Design review of a minibinder for Actinobacillus UPF0125 protein AM305_10801

Target sequence, possibly one domain of the protein: MSEKIIVEVAYAYPNRFFLKKIELDESTSIQNVILKSGILEKYTEIDLRENKIGIFSRPAKLTDMVEHGDRIEIYRPLLADPKEIRRKRAAEQAAKEK

Starting binder, 75 residues: SLDEIRRESEGFVERAKRIVAGLRKDPGSEELREGFIHLAVMVMNNVLALLDDPAMKAIYDQLLDLNPQQRRITQ

A model of the two together, with the target as the first chain:
Amino acid sequence: MSEKIIVEVAYAYPNRFFLKKIELDESTSIQNVILKSGILEKYTEIDLRENKIGIFSRPAKLTDMVEHGDRIEIYRPLLADPKEIRRKRAAEQAAKEK
Amino acid sequence: SLDEIRRESEGFVERAKRIVAGLRKDPGSEELREGFIHLAVMVMNNVLALLDDPAMKAIYDQLLDLNPQQRRITQ
């Protein structure tokens, strides 16, 4: 008796919103679900090395395995470039050490 | 501005509270469920952008309390 696993992938802008259900024959990683969803082709700005992700608004890892009913959330960085945020923090730490 | 992001996020949570109340009366409403998910992800986008802000941490806690489909079973 094979039970299907249905999970969701969500990604939001203020005025539009990606939400897609993905049917799986068995549990797999969050990363694989995101790849199967087609979201990376639709939103080329998403970089799984940079964007934070979660399940039901709690932090998660790309290597975590999904369960039936999970909602994977990919978060959009709103304060512009993540590299700029990193540079600010690196500069702040460097100033304290030098 | 930071105050605008805080106000926006508080507004999203207030709308999400109304959606959760609606879901108690109509639990099968896909329209309400999708509206909640949209607002939740928008709040999380703002929360992650404003690391260490106590007001954003409070907003995050409110969102977690509201999540009507929270079924990560390990807890």

The site on the target combined a sheet surface, including Glu8, Leu19, Arg71, Glu73 and Tyr75, with loops carrying Ala12, Tyr13, Phe17, Phe56 to Arg58, and Leu78. The binder's second helix lay against the sheet and neighboring loops, while its third helix met the loop around target Ser57. All structures and binding effects here were computed, and however plausible, none was measured. Each step made one or more replacements in the best binder so far, called the reference.

Step 1 combined p.Ile37Trp and p.Ala40Lys. Binder Ile37 had rested against target Phe17, Leu19 and Arg71, while Ala40 had grazed target Ser57. The variant's predicted affinity for the target decreased sharply. No reliable pose emerged. Both new side chains were much larger and may have crowded the interface, but their effects could not be separated.

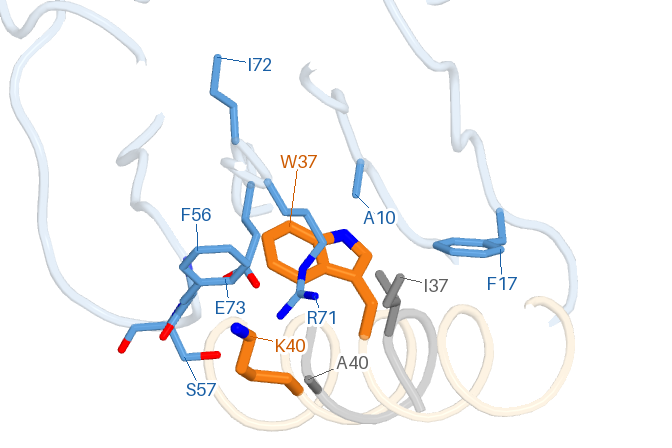
Binder p.Ile37Trp and p.Ala40Lys, overlaid on the earlier pose near target Phe17, Ser57 and Arg71, with old side chains gray, new ones orange and target residues blue. Only one of the repeated predictions is pictured each time, with dashes for its possible hydrogen bonds; only those that persist from model to model count as bonds in the text.

Step 2 paired p.Val41Phe with p.Arg72His. Binder Val41 had sat against target Ala12, Glu73 and Tyr75, and Arg72 had brushed target Ile55, Phe56 and Asp64. The modelled interaction lost much strength against the reference. Phe41 kept the valine's partners and added target Ala10, while His72 skimmed target Phe56 and Gly69. However, binder Met42 lost target Ala12 and Tyr13, and binder Gln70 lost its hydrogen bond to target Arg58. The ring may have propped the helix away from the target, though the histidine could also have contributed.

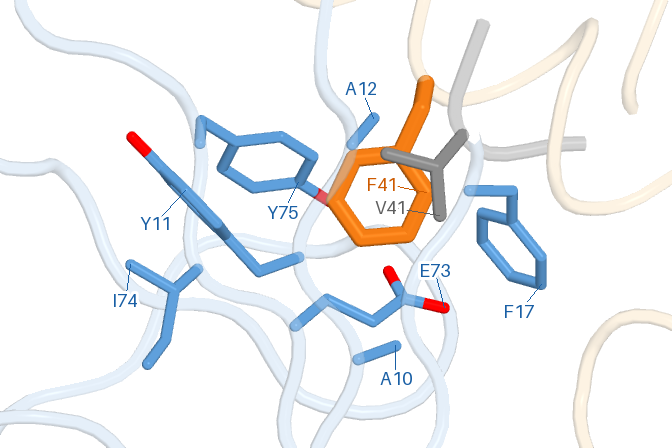
Binder p.Val41Phe among target Ala10, Ala12, Glu73 and Tyr75.

Step 3 introduced p.Glu34Met and p.Tyr60Thr. Binder Glu34 had leaned on target Leu19, and Tyr60 had hydrogen-bonded to the backbone of target Ser57. In predicted binding, the advantage went to the reference. Met34 reached target Phe17 as well as Leu19, but the short Thr60 only grazed target Ser57, and binder Gln70 again lost its hydrogen bond. The added nonpolar contact perhaps failed to repay those polar losses.

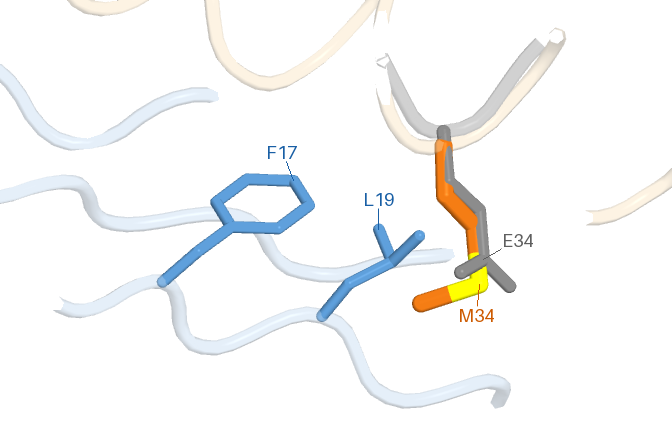
Binder p.Glu34Met beside target Phe17 and Leu19.

Step 4 made p.Glu30Asp and p.Ile37Asp. Binder Glu30 had lightly touched target Lys21, and Ile37 had covered target Phe17, Leu19 and Arg71. The pair appeared, in the model, to impair binding severely. The variant could not be placed with confidence. Burying a carboxylate against nonpolar side chains is costly, even near an arginine, so Asp37 was the likelier cause, although it was not tested alone.

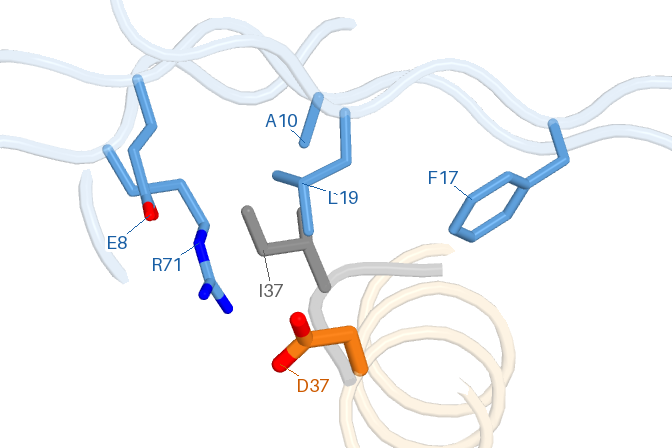
Binder p.Ile37Asp with target Phe17, Leu19 and Arg71.

Step 5 was p.Asn45Leu. Binder Asn45 had hydrogen-bonded to the backbone of target Ala12 and Arg76 and lain against Tyr75, Arg76 and Leu78. Set against the reference, the variant was predicted to be a far weaker binder. It had no dependable pose. Leucine is close to asparagine in size but its side chain forms no hydrogen bonds, so it probably left the target's backbone groups covered and unpartnered.

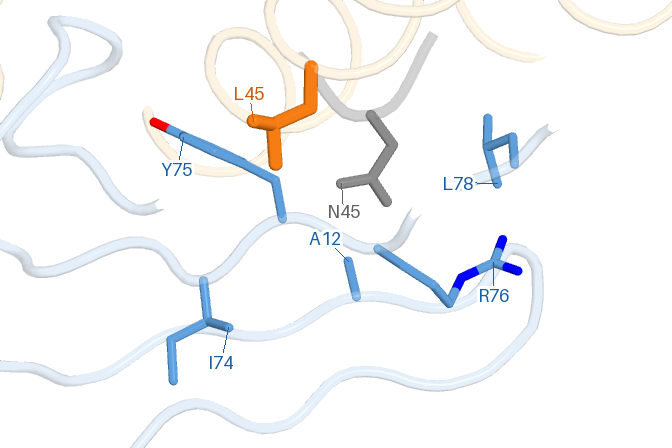
Binder p.Asn45Leu, overlaid on the earlier pose, near target Ala12, Tyr75, Arg76 and Leu78.

Step 6 brought together p.Arg33Ser, p.Ala49Ser and p.Ile73Ser. Binder Arg33 had formed a salt bridge with target Glu8, despite the nearby positive charges of target Lys21 and Arg71. Binder Ala49 and Ile73 had only brushed target Leu78 and Glu67, respectively. Built from the reference, this variant was computed to be much the weaker binder. Its placement was uncertain. Losing the salt bridge was a plausible cause, but three serines could also have destabilized the binder's helices.

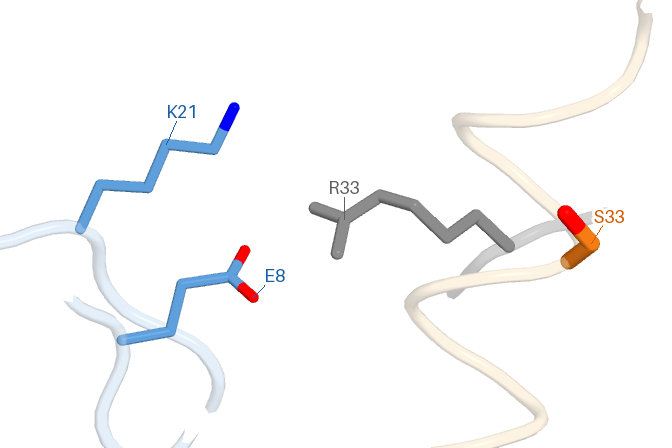
Binder p.Arg33Ser, overlaid on the earlier pose, near target Glu8 and Lys21.

Step 7 tested p.Gln69Trp, where the binder's glutamine had just reached target Phe56. The variant's predicted affinity decreased. Trp69 found no lasting partner, while binder His38 lost its hydrogen bond to the backbone of target Tyr13 and binder Met42 lost target Tyr13 and Pro14. Nothing local explained those distant losses.

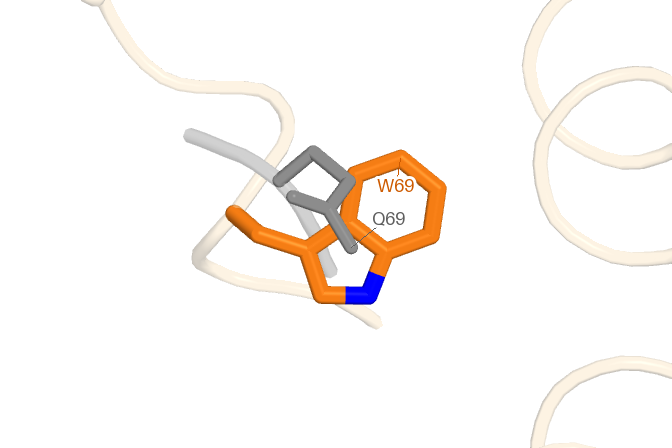
Binder p.Gln69Trp, with the old binder overlaid on the new pose and no target residue close enough to draw.

Step 8 combined p.Ile37Leu, p.Met42Lys and p.Tyr60Leu. Binder Ile37 had contacted target Phe17, Leu19 and Arg71, Met42 had lain on target Ala12, Tyr13 and Pro14, and Tyr60 had bonded to the target's Ser57 backbone. The modelled interaction lost a great deal of strength against the reference. No trustworthy pose was found. Altered branching, a new charge and a missing hydroxyl were all possible causes, and none was isolated.

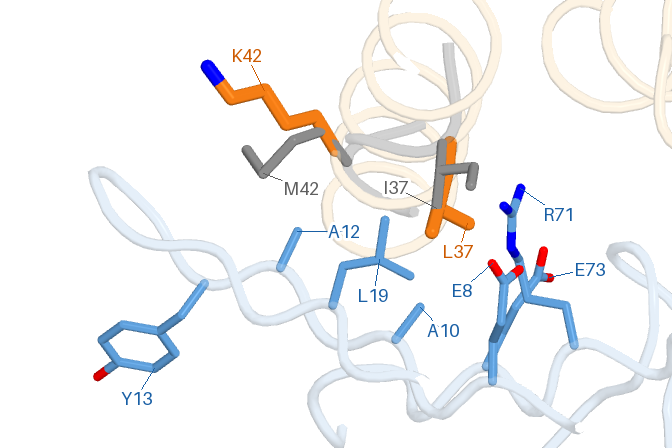
Binder p.Ile37Leu and p.Met42Lys near target Ala12, Tyr13, Leu19 and Arg71.

Step 9 made p.Tyr60Trp, p.Asn67Val and p.Gln70Pro. All three original binder residues had formed hydrogen bonds: Tyr60 to the target's Ser57 backbone, Asn67 to its Phe56 backbone and Arg71, and Gln70 to its Arg58. Predicted binding favored the reference. The pose shifted, with Trp60 skimming target Ser57, Val67 making no stable contact and Pro70 resting on target Phe56. The lost hydrogen bonds probably mattered, and proline may also have distorted the helix.

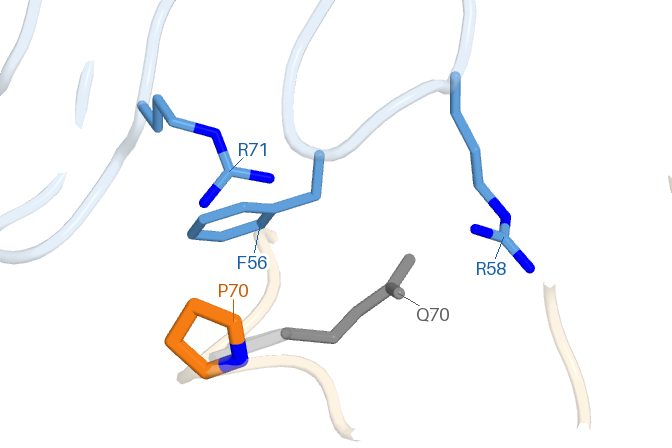
Binder p.Gln70Pro near target Phe56, Arg58 and Arg71.

Step 10 was p.Ile73Met, at a binder position that had grazed target Glu67. The replacement appeared to impair binding in the model. Met73 had no persistent contact and the pose moved. Binder Ala49 settled onto target Leu78, but binder Gln70 lost its hydrogen bond and binder Arg71 approached the like-charged target Arg58. That repulsion may have cost something, though why the pose moved was unclear.

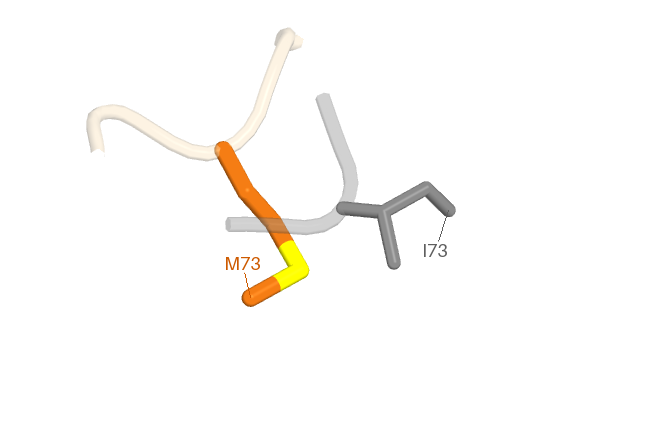
Binder p.Ile73Met, with the old binder overlaid on the new pose and no target residue within drawing range.

Step 11 introduced p.Ala16Met, p.Ala49Asp and p.Leu64Lys. Binder Ala16, in the first helix, had no regular target contact, loop residue Ala49 had brushed target Leu78, and Leu64 had rested on target Ser57 and Arg58. Set against the reference, the variant was predicted to be a stronger binder, and it became the new reference. Asp49 formed a salt bridge with target Lys52, Met16 stayed clear of the target, and Lys64 sat near the like charge of target Arg58. The pose shifted, bringing binder Leu50 onto target Leu78 and breaking binder Gln70's hydrogen bond. The salt bridge was the most plausible benefit, although it was not isolated.

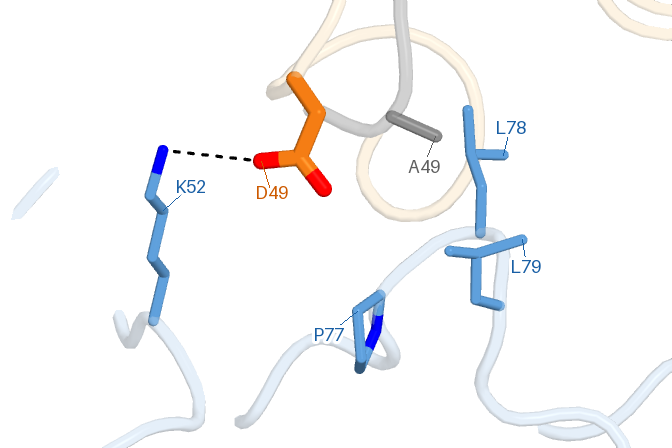
Binder p.Ala49Asp near target Lys52 and Leu78.

Step 12 tested p.Gln70Phe. By then, binder Gln70 had only a glancing contact with target Arg58. The variant, built from the reference, was computed to be the stronger binder and was carried forward. Phe70 merely brushed target Arg71. The glutamine had no hydrogen bond left to lose, but the contacts did not explain the gain.

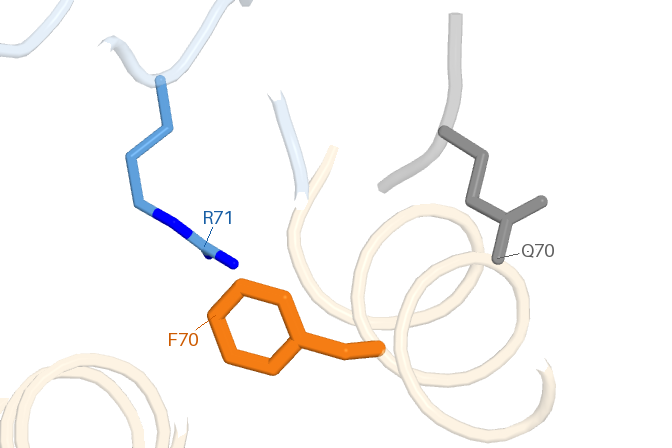
Binder p.Gln70Phe near target Arg71, with the old binder overlaid on the new pose.

Step 13 was p.Ile37Tyr, where the binder's isoleucine still lay against target Phe17, Leu19 and Arg71. The variant's predicted affinity decreased greatly. Tyr37 kept target Phe17 and Arg71 but lost Leu19, and binder His38 lost its bond to the target's Tyr13 backbone. Together with the earlier tryptophan, aspartate and leucine variants, this single replacement suggested a spot that required a particular shape as well as nonpolar character.

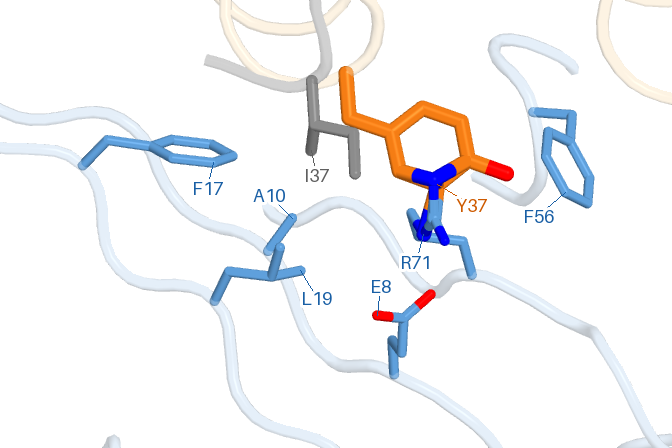
Binder p.Ile37Tyr among target Phe17, Leu19 and Arg71.

Step 14 combined p.Met42Arg, p.Arg71Leu and p.Gln75Ala. Binder Met42 had covered target Ala12, Tyr13 and Pro14, binder Arg71 had leaned on target Phe56, and binder Gln75 had no fixed partner. The modelled interaction kept roughly the strength of the reference, which was retained. Arg42 only grazed target Ala12, Leu71 still rested on target Phe56, and Ala75 remained free. Binder Asn45 gained contact with target Tyr13 and a backbone hydrogen bond to target Arg76, binder Asp49 exchanged target Lys52 for Arg76, and binder His38 lost its hydrogen bond. Gains and losses may have cancelled.

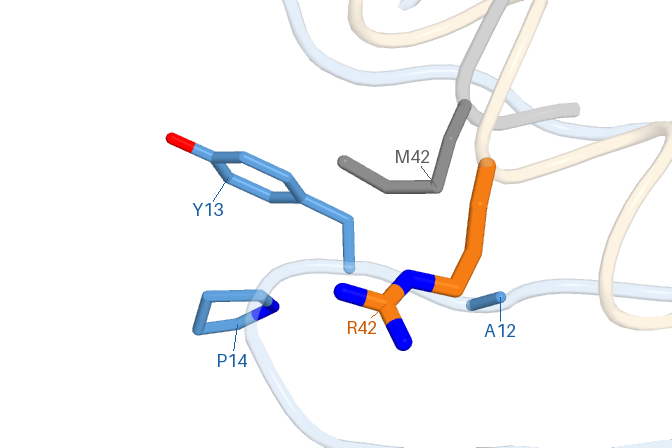
Binder p.Met42Arg beside target Ala12, Tyr13 and Pro14.

Step 15 made p.Thr74Tyr, at a binder position without consistent target contact. In predicted binding, the advantage lay with the reference. Tyr74 found no partner either, and the contacts offered no explanation.

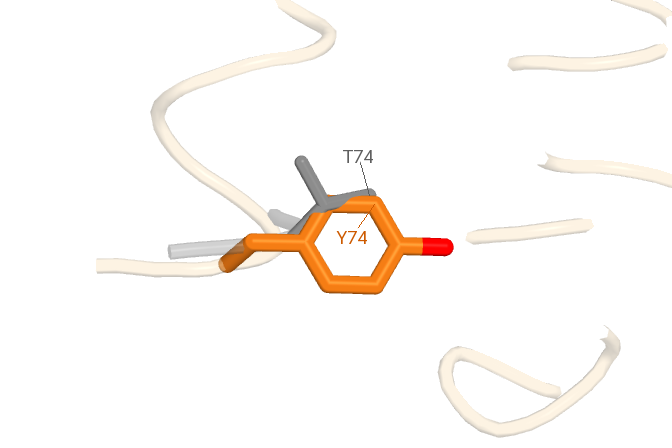
Binder p.Thr74Tyr, with no target residue near enough to show.

Step 16 paired p.Met56Val with p.Lys64Leu. Binder Met56 had no stable target contact, and Lys64 now only skimmed target Ser57. The pair appeared, in the model, to improve binding, and the variant became the reference. Val56 stayed off the target, while the restored Leu64 again rested on target Ser57 and Arg58. Binder Asn45 gained target Tyr13 and a backbone hydrogen bond to target Arg76, which binder Leu48 also reached. Meanwhile, binder Ile37 lost target Phe17, Met42 lost target Ala12, and His38 lost its hydrogen bond. Leucine probably suited this positively charged loop better, implying that step 11 had gained despite its lysine, though a contribution from Val56 could not be excluded.

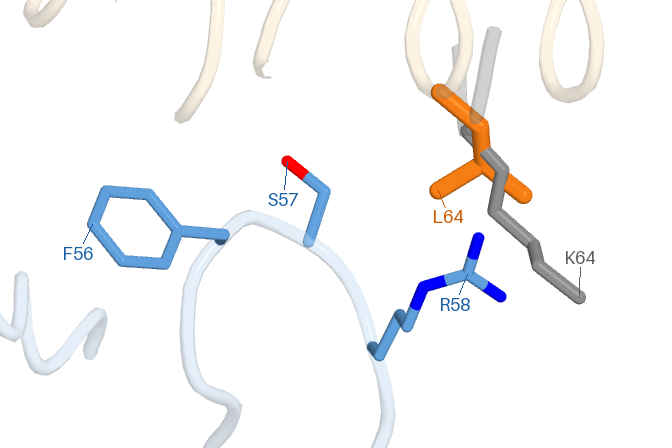
Binder p.Lys64Leu beside target Phe56, Ser57 and Arg58.

Step 17 was p.Met44Gly. Binder Met44 had spanned target Ser57 and Tyr75. Set against the reference, the variant was predicted to be a weaker binder. Gly44 scarcely reached target Tyr75. Binder Ile5, Ile37 and Val41 gained target Leu78, Phe17 and Tyr11, respectively, but binder Asn45 lost its newly acquired contacts and Leu48 lost target Lys52. Glycine likely left a gap and loosened the helix.

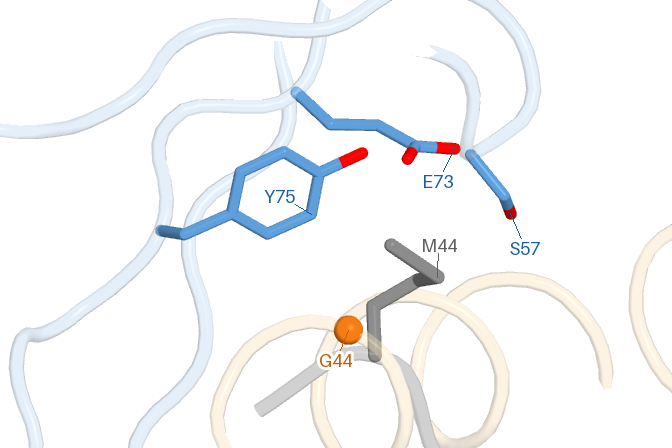
Binder p.Met44Gly near target Ser57, Glu73 and Tyr75.

The best design overall came from step 16 and carried p.Ala16Met, p.Ala49Asp, p.Met56Val and p.Gln70Phe. It was predicted to bind far better than the starting binder, with a confidently modelled interface in which binder Asp49 paired with target Arg76 and rested on target Leu78.

Final binder: SLDEIRRESEGFVERMKRIVAGLRKDPGSEELREGFIHLAVMVMNNVLDLLDDPAVKAIYDQLLDLNPQFRRITQ

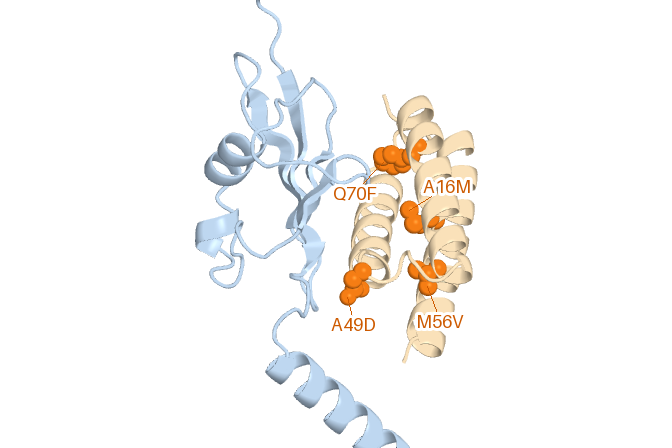
The final complex, with the target pale blue, the binder pale orange and side chains that differ from the start shown as orange spheres.

For this target, the predictions favored a closely fitted second helix. The clearest preferences, each supported by a single replacement, were for binder Ile37 against target Leu19 and Arg71, Met44 across target Ser57 and Tyr75, and Asn45 bonding to the backbone of target Ala12 and Arg76. Combined replacements gave less direct support for a compact nonpolar side chain at binder position 41, a positive charge at 33 facing target Glu8, and a negative charge at 49 near target Lys52 and Arg76. Binder Leu48 also contacted the target's Tyr75 region but was never varied.

On the third helix, the predictions favored hydrogen-bonding Tyr60 and Asn67 and nonpolar Leu64 against the target's Phe56 to Arg58 loop, again from combined replacements, along with Phe70 for unclear reasons. They argued against bulky rings at binder positions 37 and 41, a carboxylate at 37, glycine at 44, loss of the amide at 45, and positive charge near target Arg58. Peripheral positions were not free to vary either, since tryptophan at 69, methionine at 73 and tyrosine at 74 each weakened predicted binding without making a lasting contact.